# Side-chain changes in a nanobody against a bacterial response regulatory domain

Target, a bacterial response regulatory domain-containing protein: MSDIPKVLIADDEQTCIDFVRASLSDMPCEVLEAFDGQQALDVARKHHPQLIILDIQMPERSGFDVFVELKKDEALASVPVIMMTALGERLGLQFDEKEMGEYMGTEPEAYIDKPVDGASLKETVARLLEQAQA

Starting nanobody (VHH): QVQLQESGGGLVQPGGSLRLSCAASGSLADYNHVGWYRQAPGKQREPVAISLSEVYLKYAEPVKGRFTISRDNAQNKVYLQMNSLKPEDTAVYYCWLLNNNTDEESWGQGTQVTVSS

The site combined a hydrophobic, largely helical surface (target Phe64, Leu87, Leu91, Leu93, Phe95, Met100 and Tyr103) with a loop running from Ile56 to Ser62 and the charged Arg90 and Glu99. Numbering is sequential along each chain, not by an antibody scheme.

All structures and effects on binding were computed, not measured. Each step changed the template, meaning the best design so far.

## Step 1: Tyr56→Ile/Glu105→Tyr

The nanobody's Tyr56 (CDR2) lay against target Phe64, Phe95, Met100 and Tyr103, while its Glu105 (CDR3) formed a salt bridge with Arg90. Computed binding fell sharply. No reliable pose emerged; losing the aromatic ring, the charge or both could have been responsible.

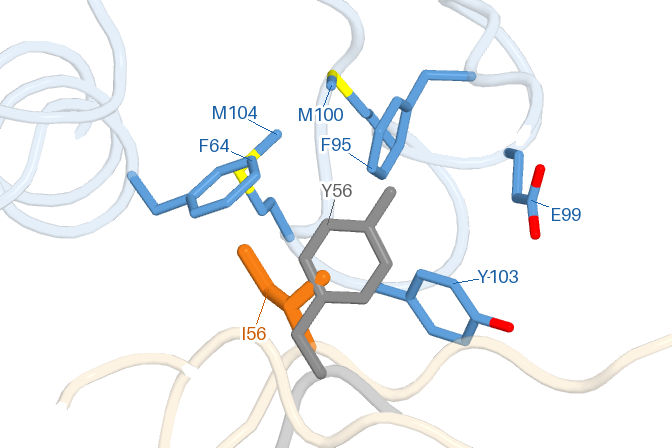
Tyr56→Ile near target Phe64, Phe95 and Tyr103, with the old side chain gray, the new one orange and target residues blue. Each close-up shows one of several predicted models, with close polar atoms joined by dashes; the text follows the consensus of the predictions, so the two can differ.

## Step 2: Asn101→Ser/Asp103→Gly

In CDR3, Asn101 hydrogen-bonded to the backbone of target Glu60, and Asp103 engaged Gln57 and Arg90. The modelled interaction got weaker. The complex could not be placed with confidence, perhaps because the shorter residues left the loop poorly anchored.

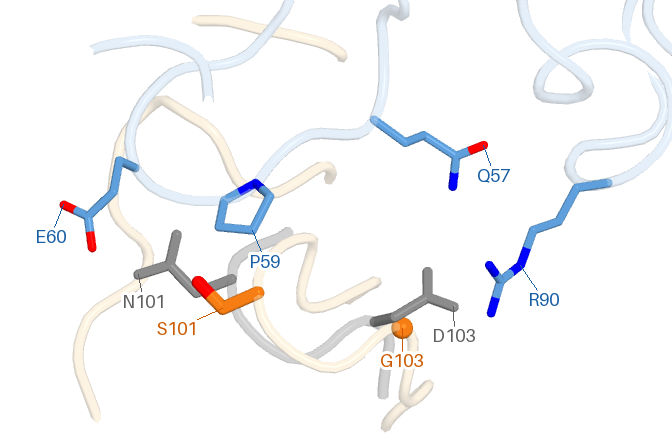
Asn101→Ser/Asp103→Gly with target Gln57, Pro59, Glu60 and Arg90.

## Step 3: Asn100→Leu

Asn100 in CDR3 made a hydrogen bond to the backbone of target Met58. Computed binding went up, and this variant became the template. Leucine rested against target Gln57, although the nanobody's His33 lost its packing with Leu87. Nonpolar contact apparently repaid the missing hydrogen bond.

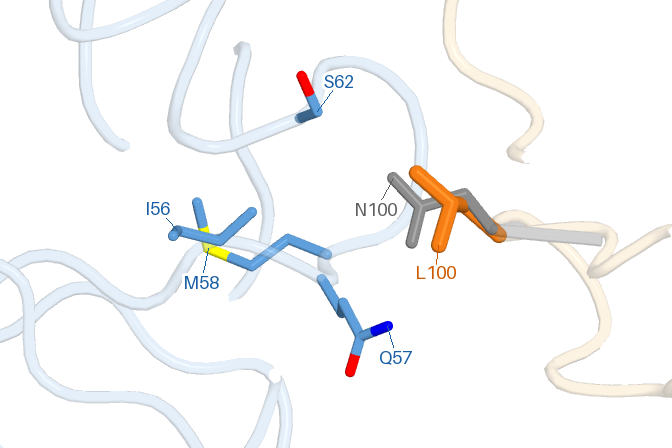
Asn100→Leu beside target Ile56, Gln57, Met58 and Ser62.

## Step 4: Leu98→Asp/Leu100→Met

These CDR3 leucines touched target Arg90 and Gln57, respectively. The pair of changes was expected to hurt badly. With no dependable pose the cause stayed open, but a nearby arginine was evidently no guarantee that aspartate would fit.

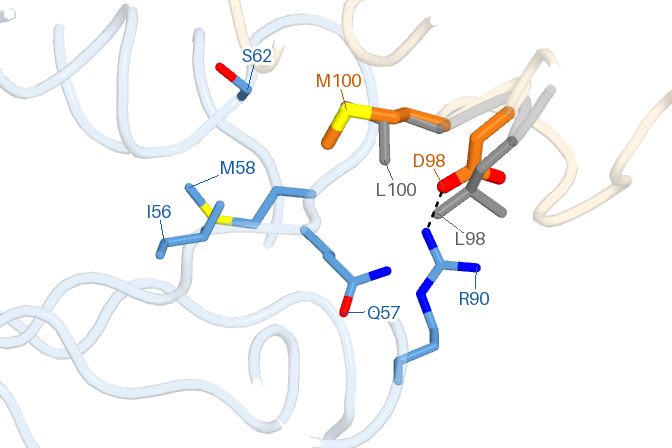
Leu98→Asp/Leu100→Met with target Gln57, Met58 and Arg90.

## Step 5: Tyr31→His/Leu57→Ser

Tyr31 (CDR1) only grazed target Asp65, and Leu57 (CDR2) hydrogen-bonded through its backbone to Tyr103. Predicted binding went down. His31 brushed Glu60, Ser57 kept the backbone bond, and the nanobody's Lys64 gained a salt bridge with Glu99, so the contacts did not explain the decline.

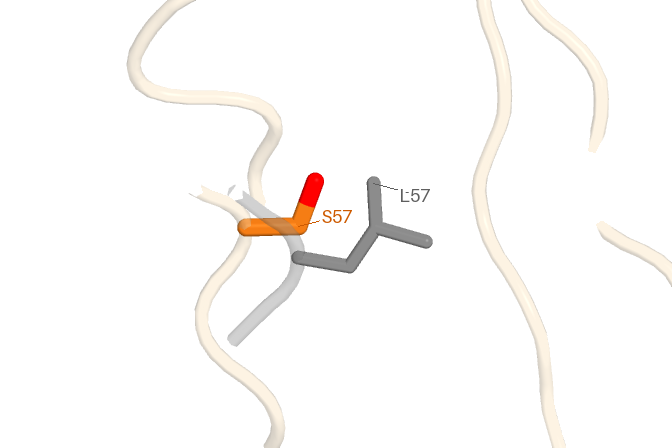
Leu57→Ser, with no target residue close enough to draw.

## Step 6: Leu98→Gly

Leu98 leaned on target Arg90. Removing its side chain made the modelled interaction much weaker. Glycine had no lasting contact, and the nanobody's Asn101 lost its bond to Glu60, suggesting that leucine both covered the arginine and supported the shape of CDR3.

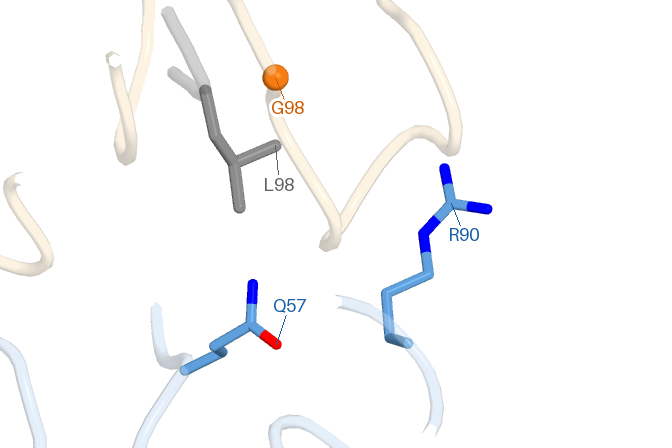
Leu98→Gly near target Gln57 and Arg90.

## Step 7: Leu52→Phe

Leu52 in CDR2 sat against target Phe64 and Phe95. The change was expected to hurt. Yet phenylalanine kept those partners and added Leu87 and Leu91, while the nanobody's Ser53, Val55 and Leu57 gained contacts with Asp65, Val68 and Tyr103, respectively. The contacts gave no clear reason, though the larger ring may have strained the fit.

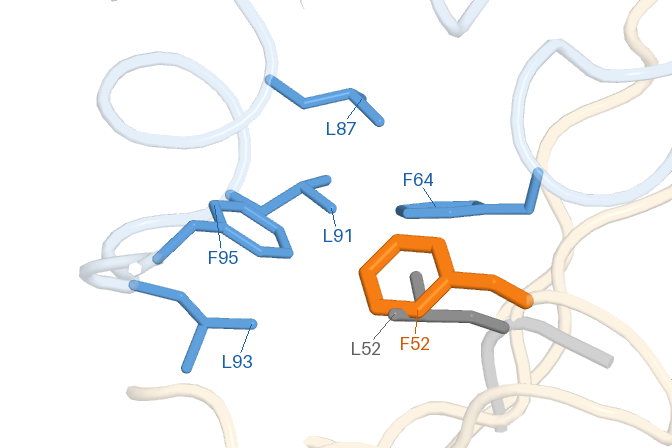
Leu52→Phe among target Phe64, Leu87, Leu91, Leu93 and Phe95.

## Step 8: His33→Phe/Glu105→Asp

His33 in CDR1 made only glancing contact with target Gln57 and Leu87, and Glu105 paired with Arg90. Computed binding rose sharply, and both changes entered the template.

Phe33 nestled among target Ile56, Ser62, Phe64 and Leu87, while Asp105 preserved the salt bridge. The nanobody's Leu100 also reached Ser62, and its Asn101 reached Pro59. Filling a mostly hydrophobic hollow was a plausible reason for the gain, but neither change was tested alone.

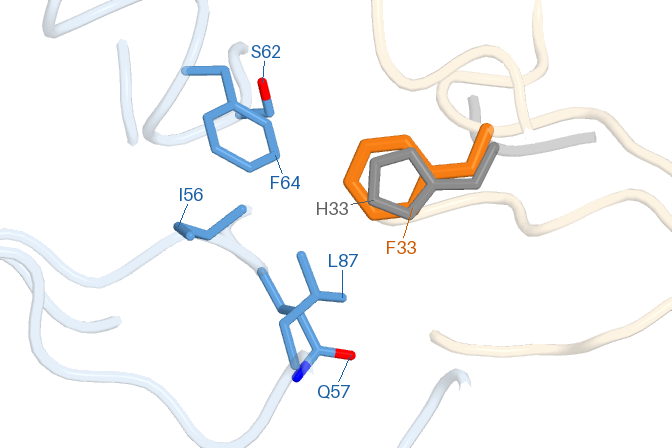
His33→Phe among target Ile56, Gln57, Ser62, Phe64 and Leu87.

## Step 9: Asp105→Asn

Asp105 formed a salt bridge with target Arg90. With the amide in its place, predicted binding dropped steeply. Asn105 hardly reached the arginine. Because the two side chains are nearly the same size, this pointed to the negative charge as the important feature.

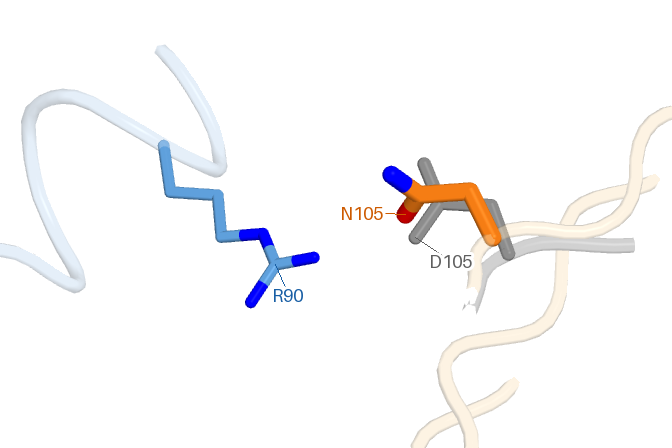
Asp105→Asn beside target Arg90.

## Step 10: Phe33→Arg/Lys58→Arg

Phe33 occupied the hollow by target Phe64 and Leu87. Lys58 (CDR2) ran along Leu93 and Phe95, bonded to the Gln94 backbone and paired with Glu99. The modelled interaction became far weaker, and no trustworthy pose was found. Burying a charge at position 33 seemed the likelier problem, though the changes were not separated.

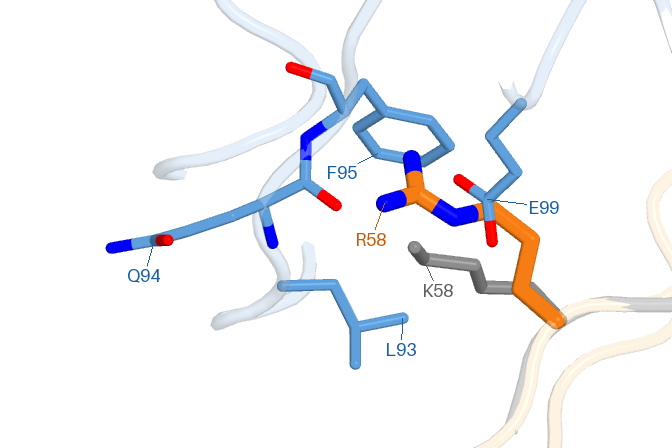
Lys58→Arg overlaid on the template's pose, with target Leu93, Gln94, Phe95 and Glu99.

## Step 11: Asp105→Ile

The template's Asp105 offered its carboxylate to target Arg90. Isoleucine was expected to hurt considerably. It still touched the arginine, but the pose shifted: the nanobody's Leu52 and Tyr56 both left Phe64, and other contacts rearranged. As with asparagine, a neutral side chain apparently could not replace the salt bridge.

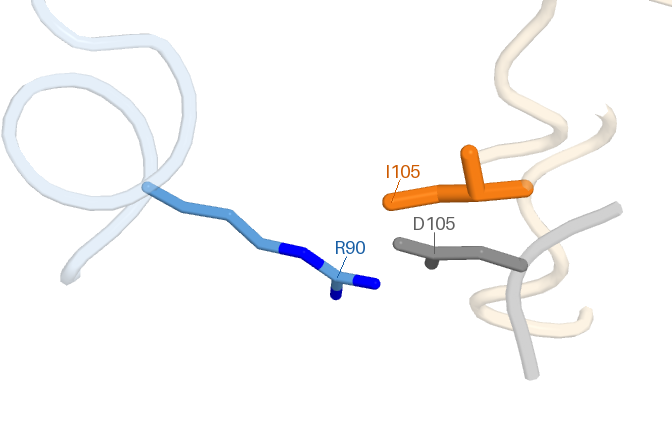
Asp105→Ile beside target Arg90.

## Step 12: Leu57→Thr/Lys58→Tyr

Leu57 made its backbone bond to target Tyr103, and Lys58 spanned Leu93, Gln94, Phe95 and Glu99. Computed binding was essentially unchanged, so the template stayed. Thr57 kept the bond, whereas Tyr58 touched only Leu93. In possible compensation, the nanobody's Lys64 took over the Glu99 salt bridge, and its Asp103 gained a backbone hydrogen bond to Arg90.

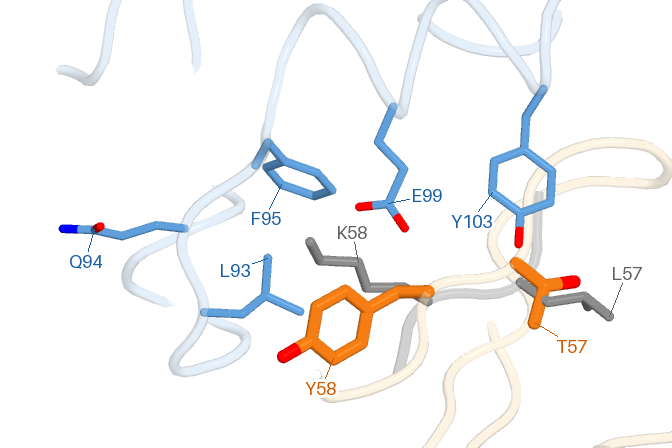
Leu57→Thr/Lys58→Tyr with target Leu93, Phe95, Glu99 and Tyr103.

## Step 13: Leu100→Asn

Leu100 lay against target Gln57 and Ser62. Restoring the original residue weakened the modelled interaction. The nanobody's Asn100 and Asp103 hydrogen-bonded to Gln57 and its Tyr31 met Glu60, but Phe33 lost Ser62. In agreement with step 3, leucine's packing seemed worth more than the polar bonds.

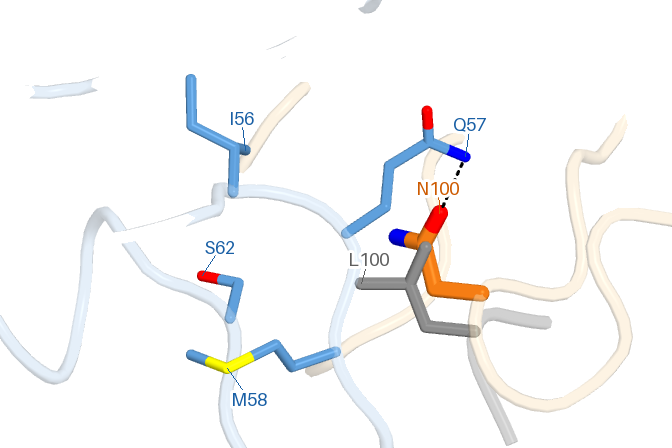
Leu100→Asn beside target Ile56, Gln57, Met58 and Ser62.

## Step 14: Phe33→Val/Ile50→Met

Phe33 touched target Ile56, Ser62, Phe64 and Leu87, while Ile50 (CDR2) covered Leu91 and Leu93. Predicted binding declined. Val33 made no persistent contact, and Met50 retained only Leu93. The nanobody's Leu100 picked up Ile56, Met58 and Phe64, perhaps partly filling the space left by the ring, but its Asn101 lost the Glu60 bond.

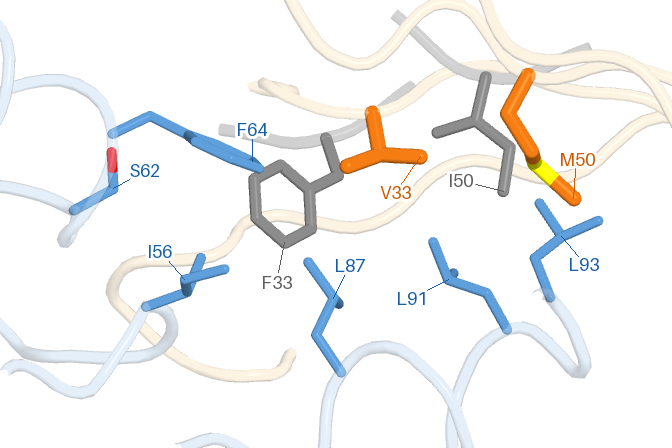
Phe33→Val/Ile50→Met with target Ile56, Phe64, Leu87, Leu91 and Leu93.

## Step 15: Leu98→Met/Leu100→Glu

Leu98 rested on target Arg90, and Leu100 on Gln57 and Ser62. Computed binding went down a long way. Met98 kept its contact, but Glu100 merely skimmed Met58. The nanobody's Phe33 lost Phe64, and its Asn101 lost Pro59 and Glu60. A charge beside the acidic Glu60 loop may have been disruptive, although methionine could also have contributed.

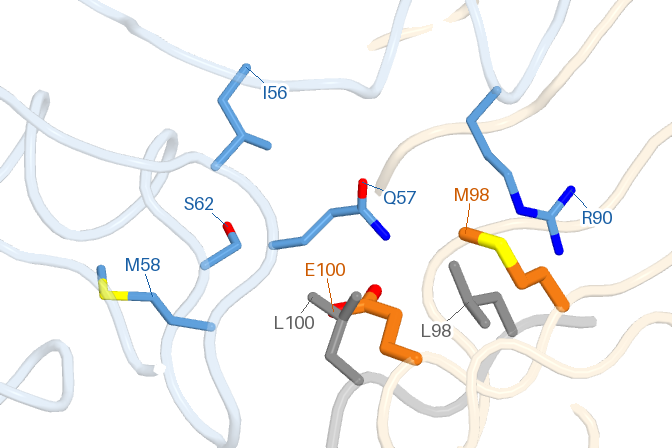
Leu98→Met/Leu100→Glu with target Gln57, Met58, Ser62 and Arg90.

## Step 16: Leu52→Asp/Tyr56→Ser

Both original residues contacted target Phe64 and Phe95, with Tyr56 extending to Met100 and Tyr103. These changes were expected to hurt severely. No convincing pose remained, probably because small polar side chains could not cover this hydrophobic patch.

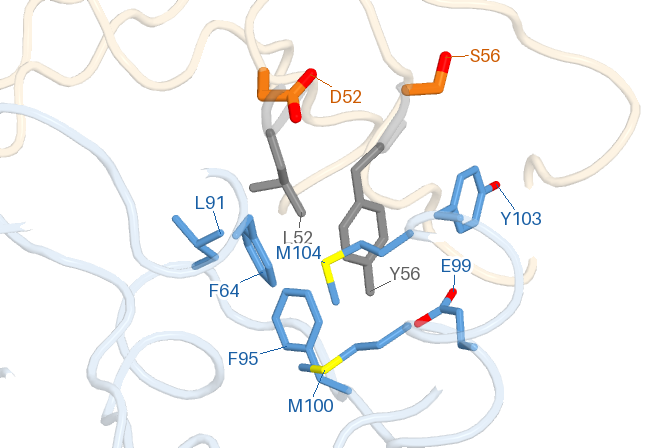
Leu52→Asp/Tyr56→Ser overlaid on the template's pose, with target Phe64, Phe95, Met100 and Tyr103.

## The final design and what the predictions favor

The best design came from step 8 and carried His33→Phe/Asn100→Leu/Glu105→Asp. Its interface was modelled with confidence, and its computed binding was far stronger than that of the starting nanobody.

Final sequence: QVQLQESGGGLVQPGGSLRLSCAASGSLADYNFVGWYRQAPGKQREPVAISLSEVYLKYAEPVKGRFTISRDNAQNKVYLQMNSLKPEDTAVYYCWLLNLNTDEDSWGQGTQVTVSS

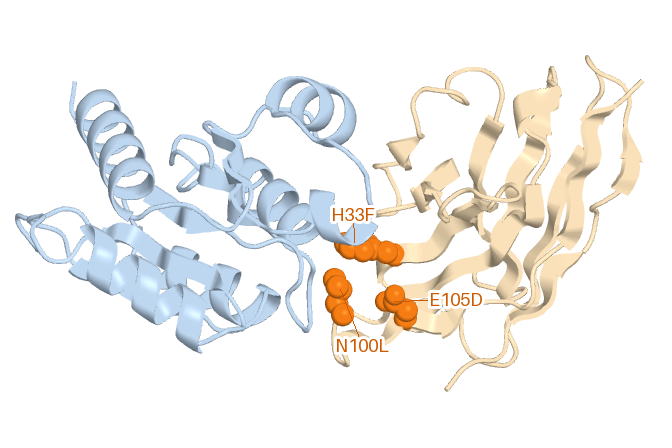
The final complex, with the target pale blue, the nanobody pale orange and side chains differing from the start as orange spheres.

The predictions favored well-fitted hydrophobic side chains over the target's Phe64, Leu87, Leu91 and Phe95. On the nanobody, that meant Phe33, Ile50, Leu52 and Tyr56, although only position 52 was tested alone. The nanobody's Tyr37, Pro47 and Trp96 also met target Leu91 to Leu93 but were never varied.

Target Arg90 was best served by an acid at nanobody position 105, alongside Asp103 and the nonpolar Leu98. By the Gln57 loop, leucine at position 100 outperformed asparagine, with Asn101 bonding to the target backbone. Positions 57 and 58 tolerated threonine and tyrosine together.

The predictions argued against a neutral residue at 105, glycine at 98 and phenylalanine at 52. Variants with a charge at 33, 52, 98 or 100 also fared poorly, though each carried a second change.